Designing a minibinder against dTDP-glucose 4,6-dehydratase

The target is a dTDP-glucose 4,6-dehydratase from Lactobacillales, possibly just one domain of it. The site is a mostly helical surface with adjoining loops.

Target sequence: MTDYKNILVTGGAGFIGANFVRYIVEEHPDVFVTVLDKLTYAGNKENLAGLPEDRVKLVVGDIADAPLVDQLVAETDAVIHYAAESHNDNSLKDPSPFVQTNIIGTYTLIEAARKYNKRFHHVSTDEVYGDLPLREDLPGHGEGAGEKFTPESQYRPSSPYSSTKAGSDLLVRAWVRSFGLQATISNTSNNYGRYRHIEKFIPRQVTNILSGI

The 64-residue starting binder, which the model cannot place reliably: DAFEALFILIVLMQNGDDDDEDDIERLLEIIDELEELIKNNDDYEQIRQIVKVFRPEVEYRRRR

Backbone model:
């Protein structure tokens, strides 16, 4: 059976991930969703409230837990990765939780996806570029942008979140290049205020995976 | 520690000038230092595997 009947959504109890889970429940009636979420500050099981228990299962756990992830990825048809450690307050003194979640956790997921030959979709956000001036003079946008920032101090990440989330993008790309990981990456744009139409933030790459394309 | 060194490596890989040979050489030196720091320590196996993949990514930049 090549149809996707069971998907693993990491970070699916967070705001964006939970909206994706609701979309799947509404639009793909044959798909069962396993949510893996640590339920830290960003994750809230109330975001999954009202979803039928025969369509969605919440597993409370850490994406860096290799035995748990290995089991869950082996049991699913595809992995949709929303999870990230995202708090930027006093935790800026200690980057280790962000490295553990955003780097080691992503490694754990993509290695399991590679081992079991599963499709992997990585969700990136504008916040990975938040302290990089994408709006002007961004060094990565081309040679003509100019280098207007001072070395290191302005471009040094203002938060471990931004840097390690961008690093998770690098990891996924490296696994594709080195091992042929079946992966896609999407960027979820920030919007003014709250999301008004959830389907506008579900990337076509993800809907193509679910439709068998 | 190893987590801090990996964080620094990731930051530098994102912000370095790919055309600067000195930046590329500095990245490779950091990779060498990180590999030595985690050498023979099974607690850092995941970091070791990440660094093994990052080395060719940095070396690819030298080729343009």
């Amino acid at each position: 059976m090549t149809d996707y009947k069971n998907i693993l959504v990491t970070g699916g109890a967070g705001f964006i991930g939970a909206n994706f889970v609701r979309y799947i429940v509404e639009e793909h009636p044959d798909v069962f969703v396993t949510v893996l979420d640590k339920l830290t500050y960003a994750g809230n099981k109330e975001n999954l409230a009202g979803l039928p228990e025969d369509r969605v299962k919440l597993v409370v756990g850490d994406i860096a837990d290799a035995p748990l992830v290995d089991q869950l990825v082996a049991e699913t048809d595809a992995v949709i990765h929303y999870a990230a450690e995202s708090h930027n307050d006093n935790s800026l003194k200690d980057p280790s939780p962000f490295v553990q979640t955003n780097i080691i956790g992503t490694y754990t997921l993509i290695e399991a996806a590679r081992k079991y030959n599963k499709r992997f979709h990585h969700v990136s956000t504008d916040e990975v570029y938040g302290d990089l001036p994408l709006r002007e003079d961004l060094p990565g946008h081309g040679e003509g942008a100019g280098e207007k920032f001072t070395p290191e101090s302005q471009y040094r990440p203002s938060s471990p979140y931004s840097s390690t989330k961008a690093g998770s993008d690098l990891l996924v790309r490296a696994w594709v290049r080195s091992f042929g990981l079946q992966a896609t990456i999407s960027n979820t744009s920030n919007n003014y205020g709250r999301y008004r139409h959830i389907e506008k933030f579900i990337p076509r790459q993800v809907t193509n995976i679910l439709s068998g394309i | 520690d190893a987590f801090e060194a990996l964080f620094i490596l990731i930051v530098l890989m994102q912000n370095g000038d790919d055309d600067d040979e000195d930046d590329i050489e500095r990245l490779l030196e950091i990779i060498d230092e990180l590999e030595e720091l985690i050498k023979n320590n099974d607690d850092y196996e995941q970091i070791r595997q990440i660094v093994k993949v990052f080395r060719p990514e940095v070396e690819y930049r030298r080729r343009r």

All structures and outcomes here are model predictions, not experimental results. Each variant is made from, and compared with, the incumbent, the best design so far. Substitutions are always in the binder and come in groups, so individual effects can only be inferred.

1. Introducing Q14→L, L37→A, Q49→N and F54→L is predicted to raise binding. The binder now has a defined position. Its L14, on helix 1, lies against target A166 and L170, a nonpolar patch that plausibly suits leucine better than glutamine. On helix 3, N49 rests on and hydrogen-bonds to target Y107, while L54 grazes target L170 and L171. A37, on helix 2, makes no lasting contact. This variant becomes the incumbent.

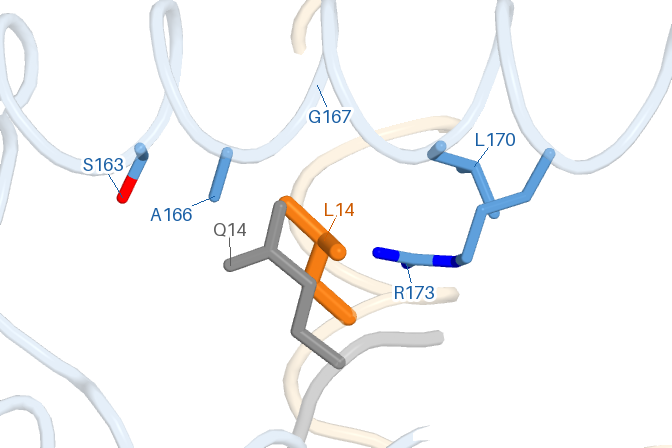
Q14→L near target A166 and L170, with the old side chain gray, the new one orange and target residues blue. Throughout, dashed lines are the polar contacts of just the one model drawn; some don't hold up in repeat predictions, and the text doesn't count them.

2. With L14→K and E57→Q set against the incumbent, the predicted advantage goes to the incumbent. The model can no longer place the binder. Lysine would bring a charge to target A166 and L170, while glutamine gives up the salt bridge from binder E57, on helix 3, to target R177. Either could be costly.

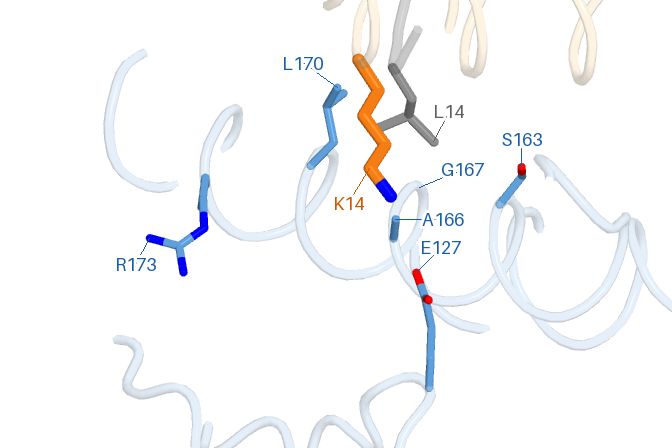
L14→K near target A166, L170 and R173.

3. Once D1→T, D18→H and E57→W are made, the binder is expected to grip more loosely than the incumbent. No reliable arrangement emerges. The two loop aspartates contribute little, D1 only brushing target S96. The likelier culprit is tryptophan, which is bulky beside target A174 and cannot pair with the charge of target R177.

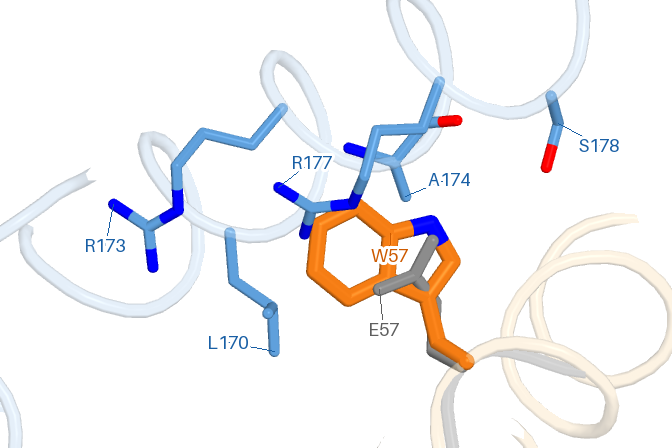
E57→W laid onto the incumbent's pose, near target A174 and R177.

4. Per the model, D1→L, L6→A and E57→D probably impair recognition severely. Placement is again uncertain. Aspartate keeps the charge but is a methylene shorter, so it may fall short of target R177. Alanine also trims helix 1 where binder L6 grazes target I103, and could loosen the binder's own core.

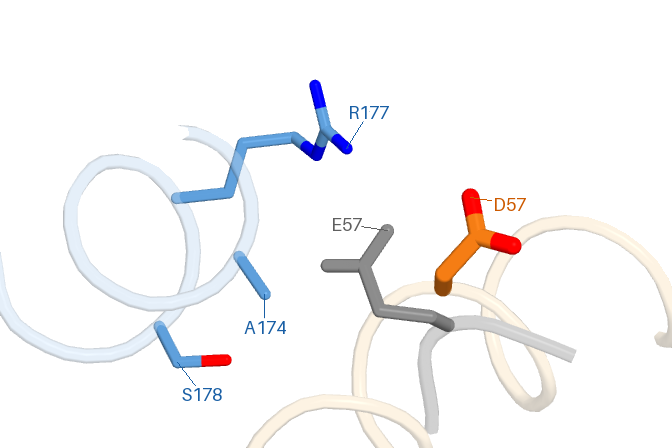
E57→D laid onto the incumbent's pose, near target A174, R177 and S178.

5. With I10→P and V53→T, predicted binding drops sharply. The binder has no settled position. In the incumbent, binder I10 leans on target I103, and proline here would probably disrupt helix 1. Binder V53, on helix 3, nestles against target A174, W175 and F179. Threonine has nearly the same shape but offers that greasy cluster a hydroxyl.

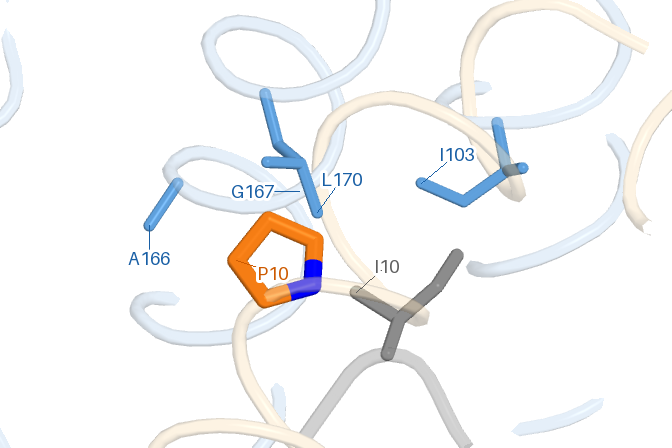
I10→P laid onto the incumbent's pose, near target I103 and L170.

6. The binder with M13→F, Q46→L and L54→T should, by prediction, bind far less avidly than the incumbent. The model finds no convincing fit. Flexible M13, on helix 1, lies against target L170, where a rigid ring may fit poorly. Threonine makes nearby position 54 smaller and more polar, and leucine replaces the glutamine that helix 3 rests on target I104 and Y107.

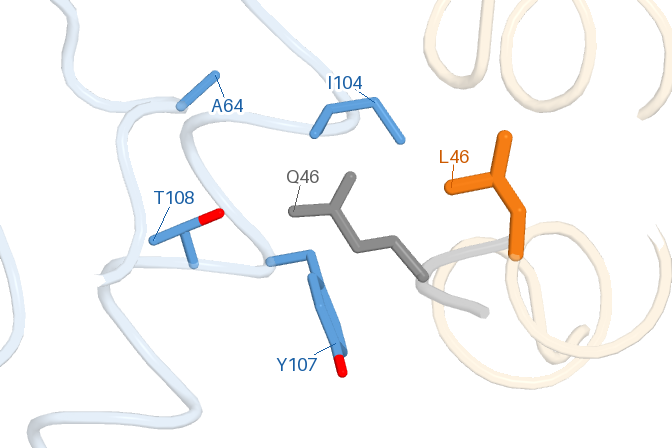
Q46→L laid onto the incumbent's pose, near target I104 and Y107.

7. Introducing D18→P, Q46→I, I47→M and L54→I is predicted to lower binding greatly. The docking becomes unreliable. Binder D18 has no steady partner to lose, and I47 only skims target I104. Two new β-branched side chains might strain helix 3, but the contacts single out no cause.

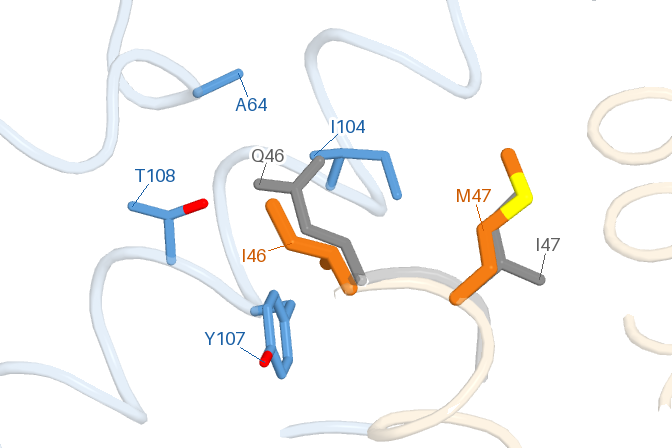
Q46→I and I47→M laid onto the incumbent's pose, near target I104 and Y107.

8. With F3→E, F7→Y and Y60→W set against the incumbent, the predicted advantage goes to the variant. At the start of helix 1, F3 lay against target Q100 and I104; glutamate instead meets target V99 and Q100, hydrogen-bonding to the latter. Y7 keeps the phenylalanine's contacts with target P95, V99 and P160 and adds S163 and T164, polar neighbors that may suit its hydroxyl. On helix 3, W60 reaches target R177, where tyrosine had no steady contact. All three carry forward.

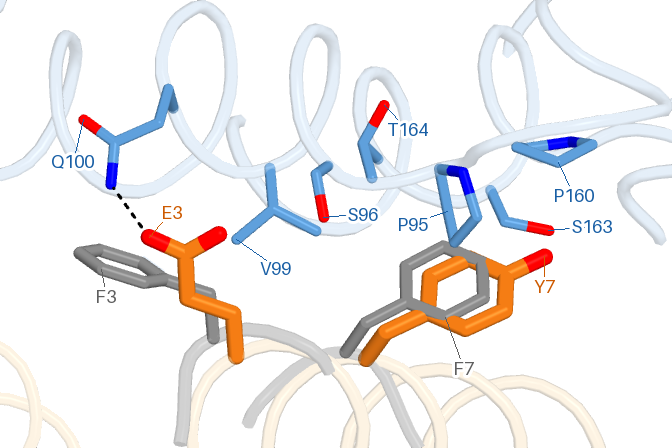
F7→Y and F3→E among target P95, V99, Q100, P160, S163 and T164.

9. Once E3→R, I10→L, L14→I and V53→E are made, the modelled grip is far looser than the incumbent's. The binder cannot be placed. A carboxylate against target A174, W175 and F179 is the obvious suspect. But position 3 also reverses charge beside target Q100, and the isomer swaps reshape the surfaces meeting target I103, Y155, A166 and L170.

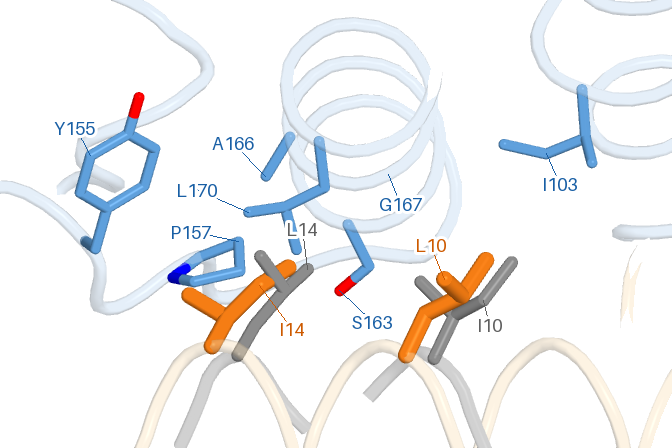
L14→I and I10→L near target I103, Y155, A166 and L170.

10. Per the model, E3→D and M13→R probably do heavy damage to recognition. No dependable complex results. Aspartate may be too short to hydrogen-bond to target Q100, and arginine puts a charge where methionine covered target L170.

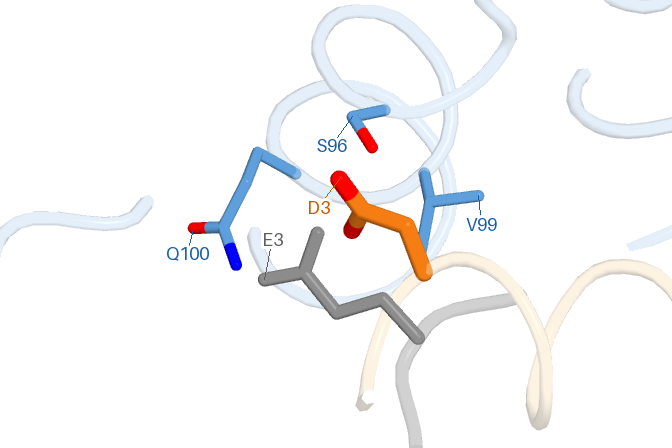
E3→D laid onto the incumbent's pose, near target S96, V99 and Q100.

11. With G16→A and R61→M, predicted binding rises. Neither position, one in a loop and one in helix 3, touches the target steadily before or after, so contacts do not explain the gain. Alanine might stiffen the turn after helix 1. Both substitutions are kept.

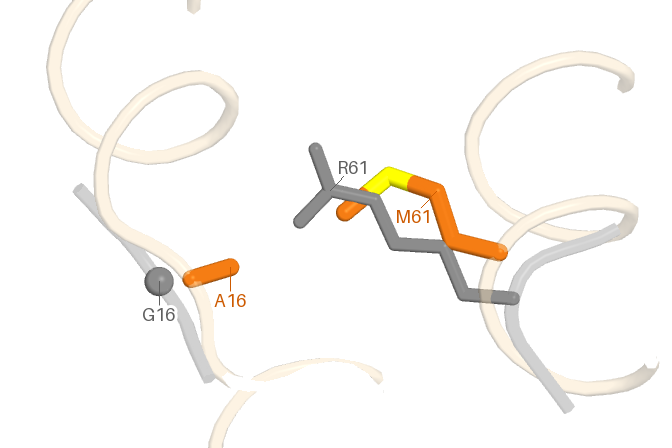
G16→A and R61→M, with no target residue close enough to be drawn.

12. The binder with E3→A, V11→I, Q46→V and I50→Y is expected to bind much less avidly than the incumbent. Its position becomes indeterminate. Alanine forfeits the hydrogen bonds that E3 now makes to target S96 and Q100. Tyrosine may crowd target Y107, on which binder I50 and Q46 both rest. Binder V11 only brushes target S163, so its role is unclear.

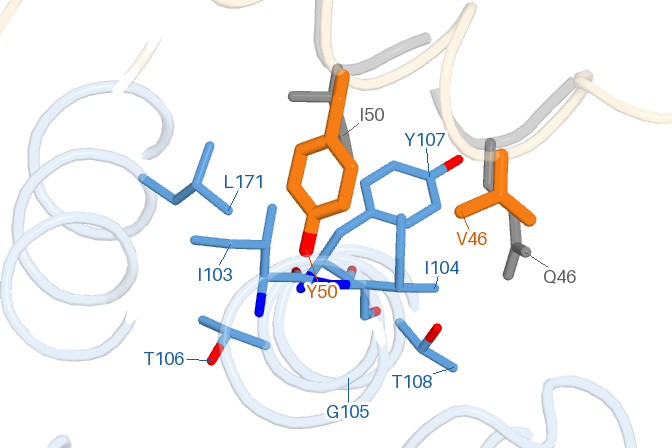
I50→Y and Q46→V laid onto the incumbent's pose, near target I104 and Y107.

13. Introducing E3→K, Q46→D and E57→K is predicted to lower binding. The binder still docks, which lets us see what changes. K3 hydrogen-bonds to target Q100 but no longer to S96, and D46 still meets target I104 and Y107. K57 leaves target A174 for L170 and loses the salt bridge to target R177, whose positive charge presumably repels it.

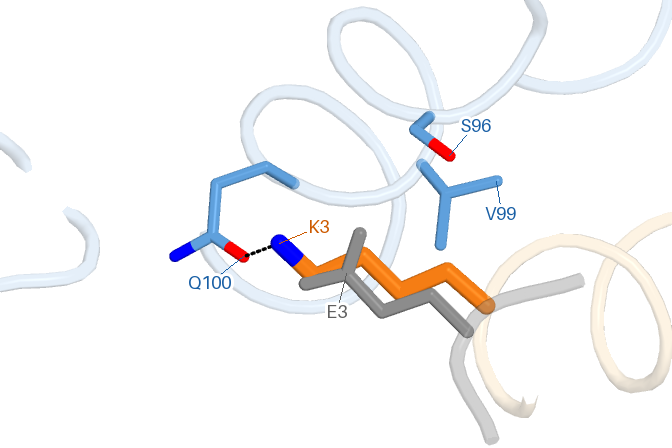
E3→K near target S96, V99 and Q100.

14. With N15→T, P56→A and R63→D set against the incumbent, the variant has the predicted advantage. The binder shifts on the target. At the end of helix 1, N15 grazed target Y155, whereas threonine grazes target R135 and L138. Position 56 skims target S178 as before, and 63 remains without a steady partner. These light contacts explain little, though removing a proline may regularize helix 3. This variant becomes the incumbent.

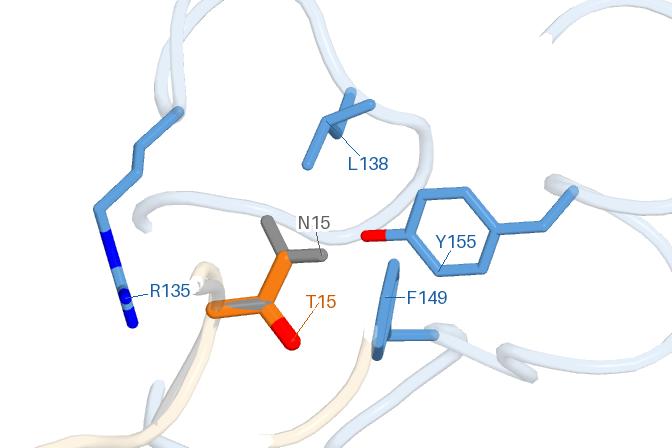
N15→T with the old binder laid onto the new pose, near target R135, L138 and Y155.

15. Once I8→L, D18→P and Q46→P are made, the modelled grip is about as tight as the incumbent's. Binder position 8 still has no steady contact. P18 gains one with target R135, while P46 keeps target Y107 but loses I104. Glutamine 46 thus seems dispensable, at least in this combination. The incumbent stays.

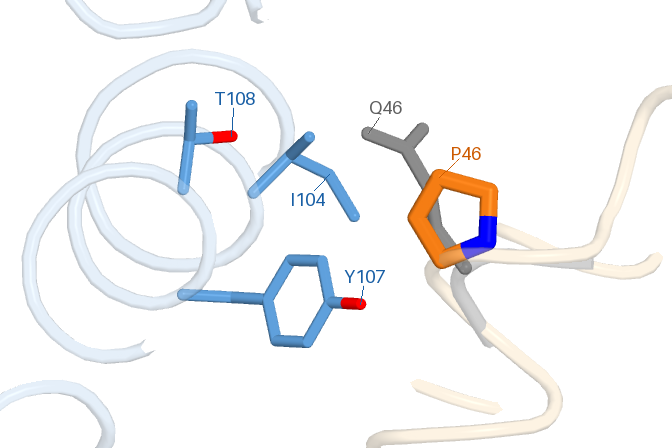
Q46→P near target I104, Y107 and T108.

The best design is variant 14, which also carries the substitutions of variants 1, 8 and 11. It has a confidently modelled interface and is predicted to bind far better than the start.

Final sequence: DAEEALYILIVLMLTADDDDEDDIERLLEIIDELEEAIKNNDDYEQIRNIVKVLRAEVEWMRDR

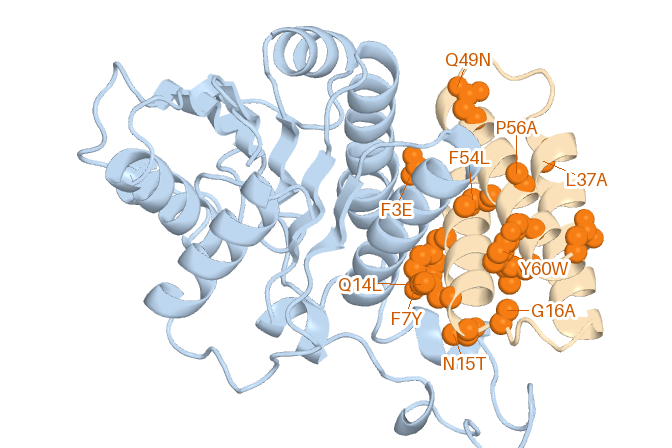
The final complex, with the target pale blue, the binder pale orange and side chains that differ from the start as orange spheres.

The predictions favor a binder that presents helices 1 and 3, with a nonpolar center. Binder I10 covers target I103; M13, L14 and L54 surround target L170; V53 meets target A174, W175 and F179; and I50 rests on target Y107. Moderate-sized hydrophobic side chains suit these positions, and every variant that brought charge, a hydroxyl, a ring or different branching to them fared worse, though always alongside other substitutions.

Around that center, the predictions favor long acidic side chains and aromatics. Binder E3 hydrogen-bonds to target S96 and Q100, while E57 and the never-varied E4 form salt bridges with target R177 and R156, respectively. Binder Y7 fits among target P95, Y155, P160, S163 and T164, with V11 also against Y155. Binder W60 lies on target R177, and N49 hydrogen-bonds to target Y107. Position 46 appears less demanding. The models argue against shortening, neutralizing or reversing the glutamates at 3 and 57, and against proline within the contacting helices at 10 or 56, although it is tolerated at 46.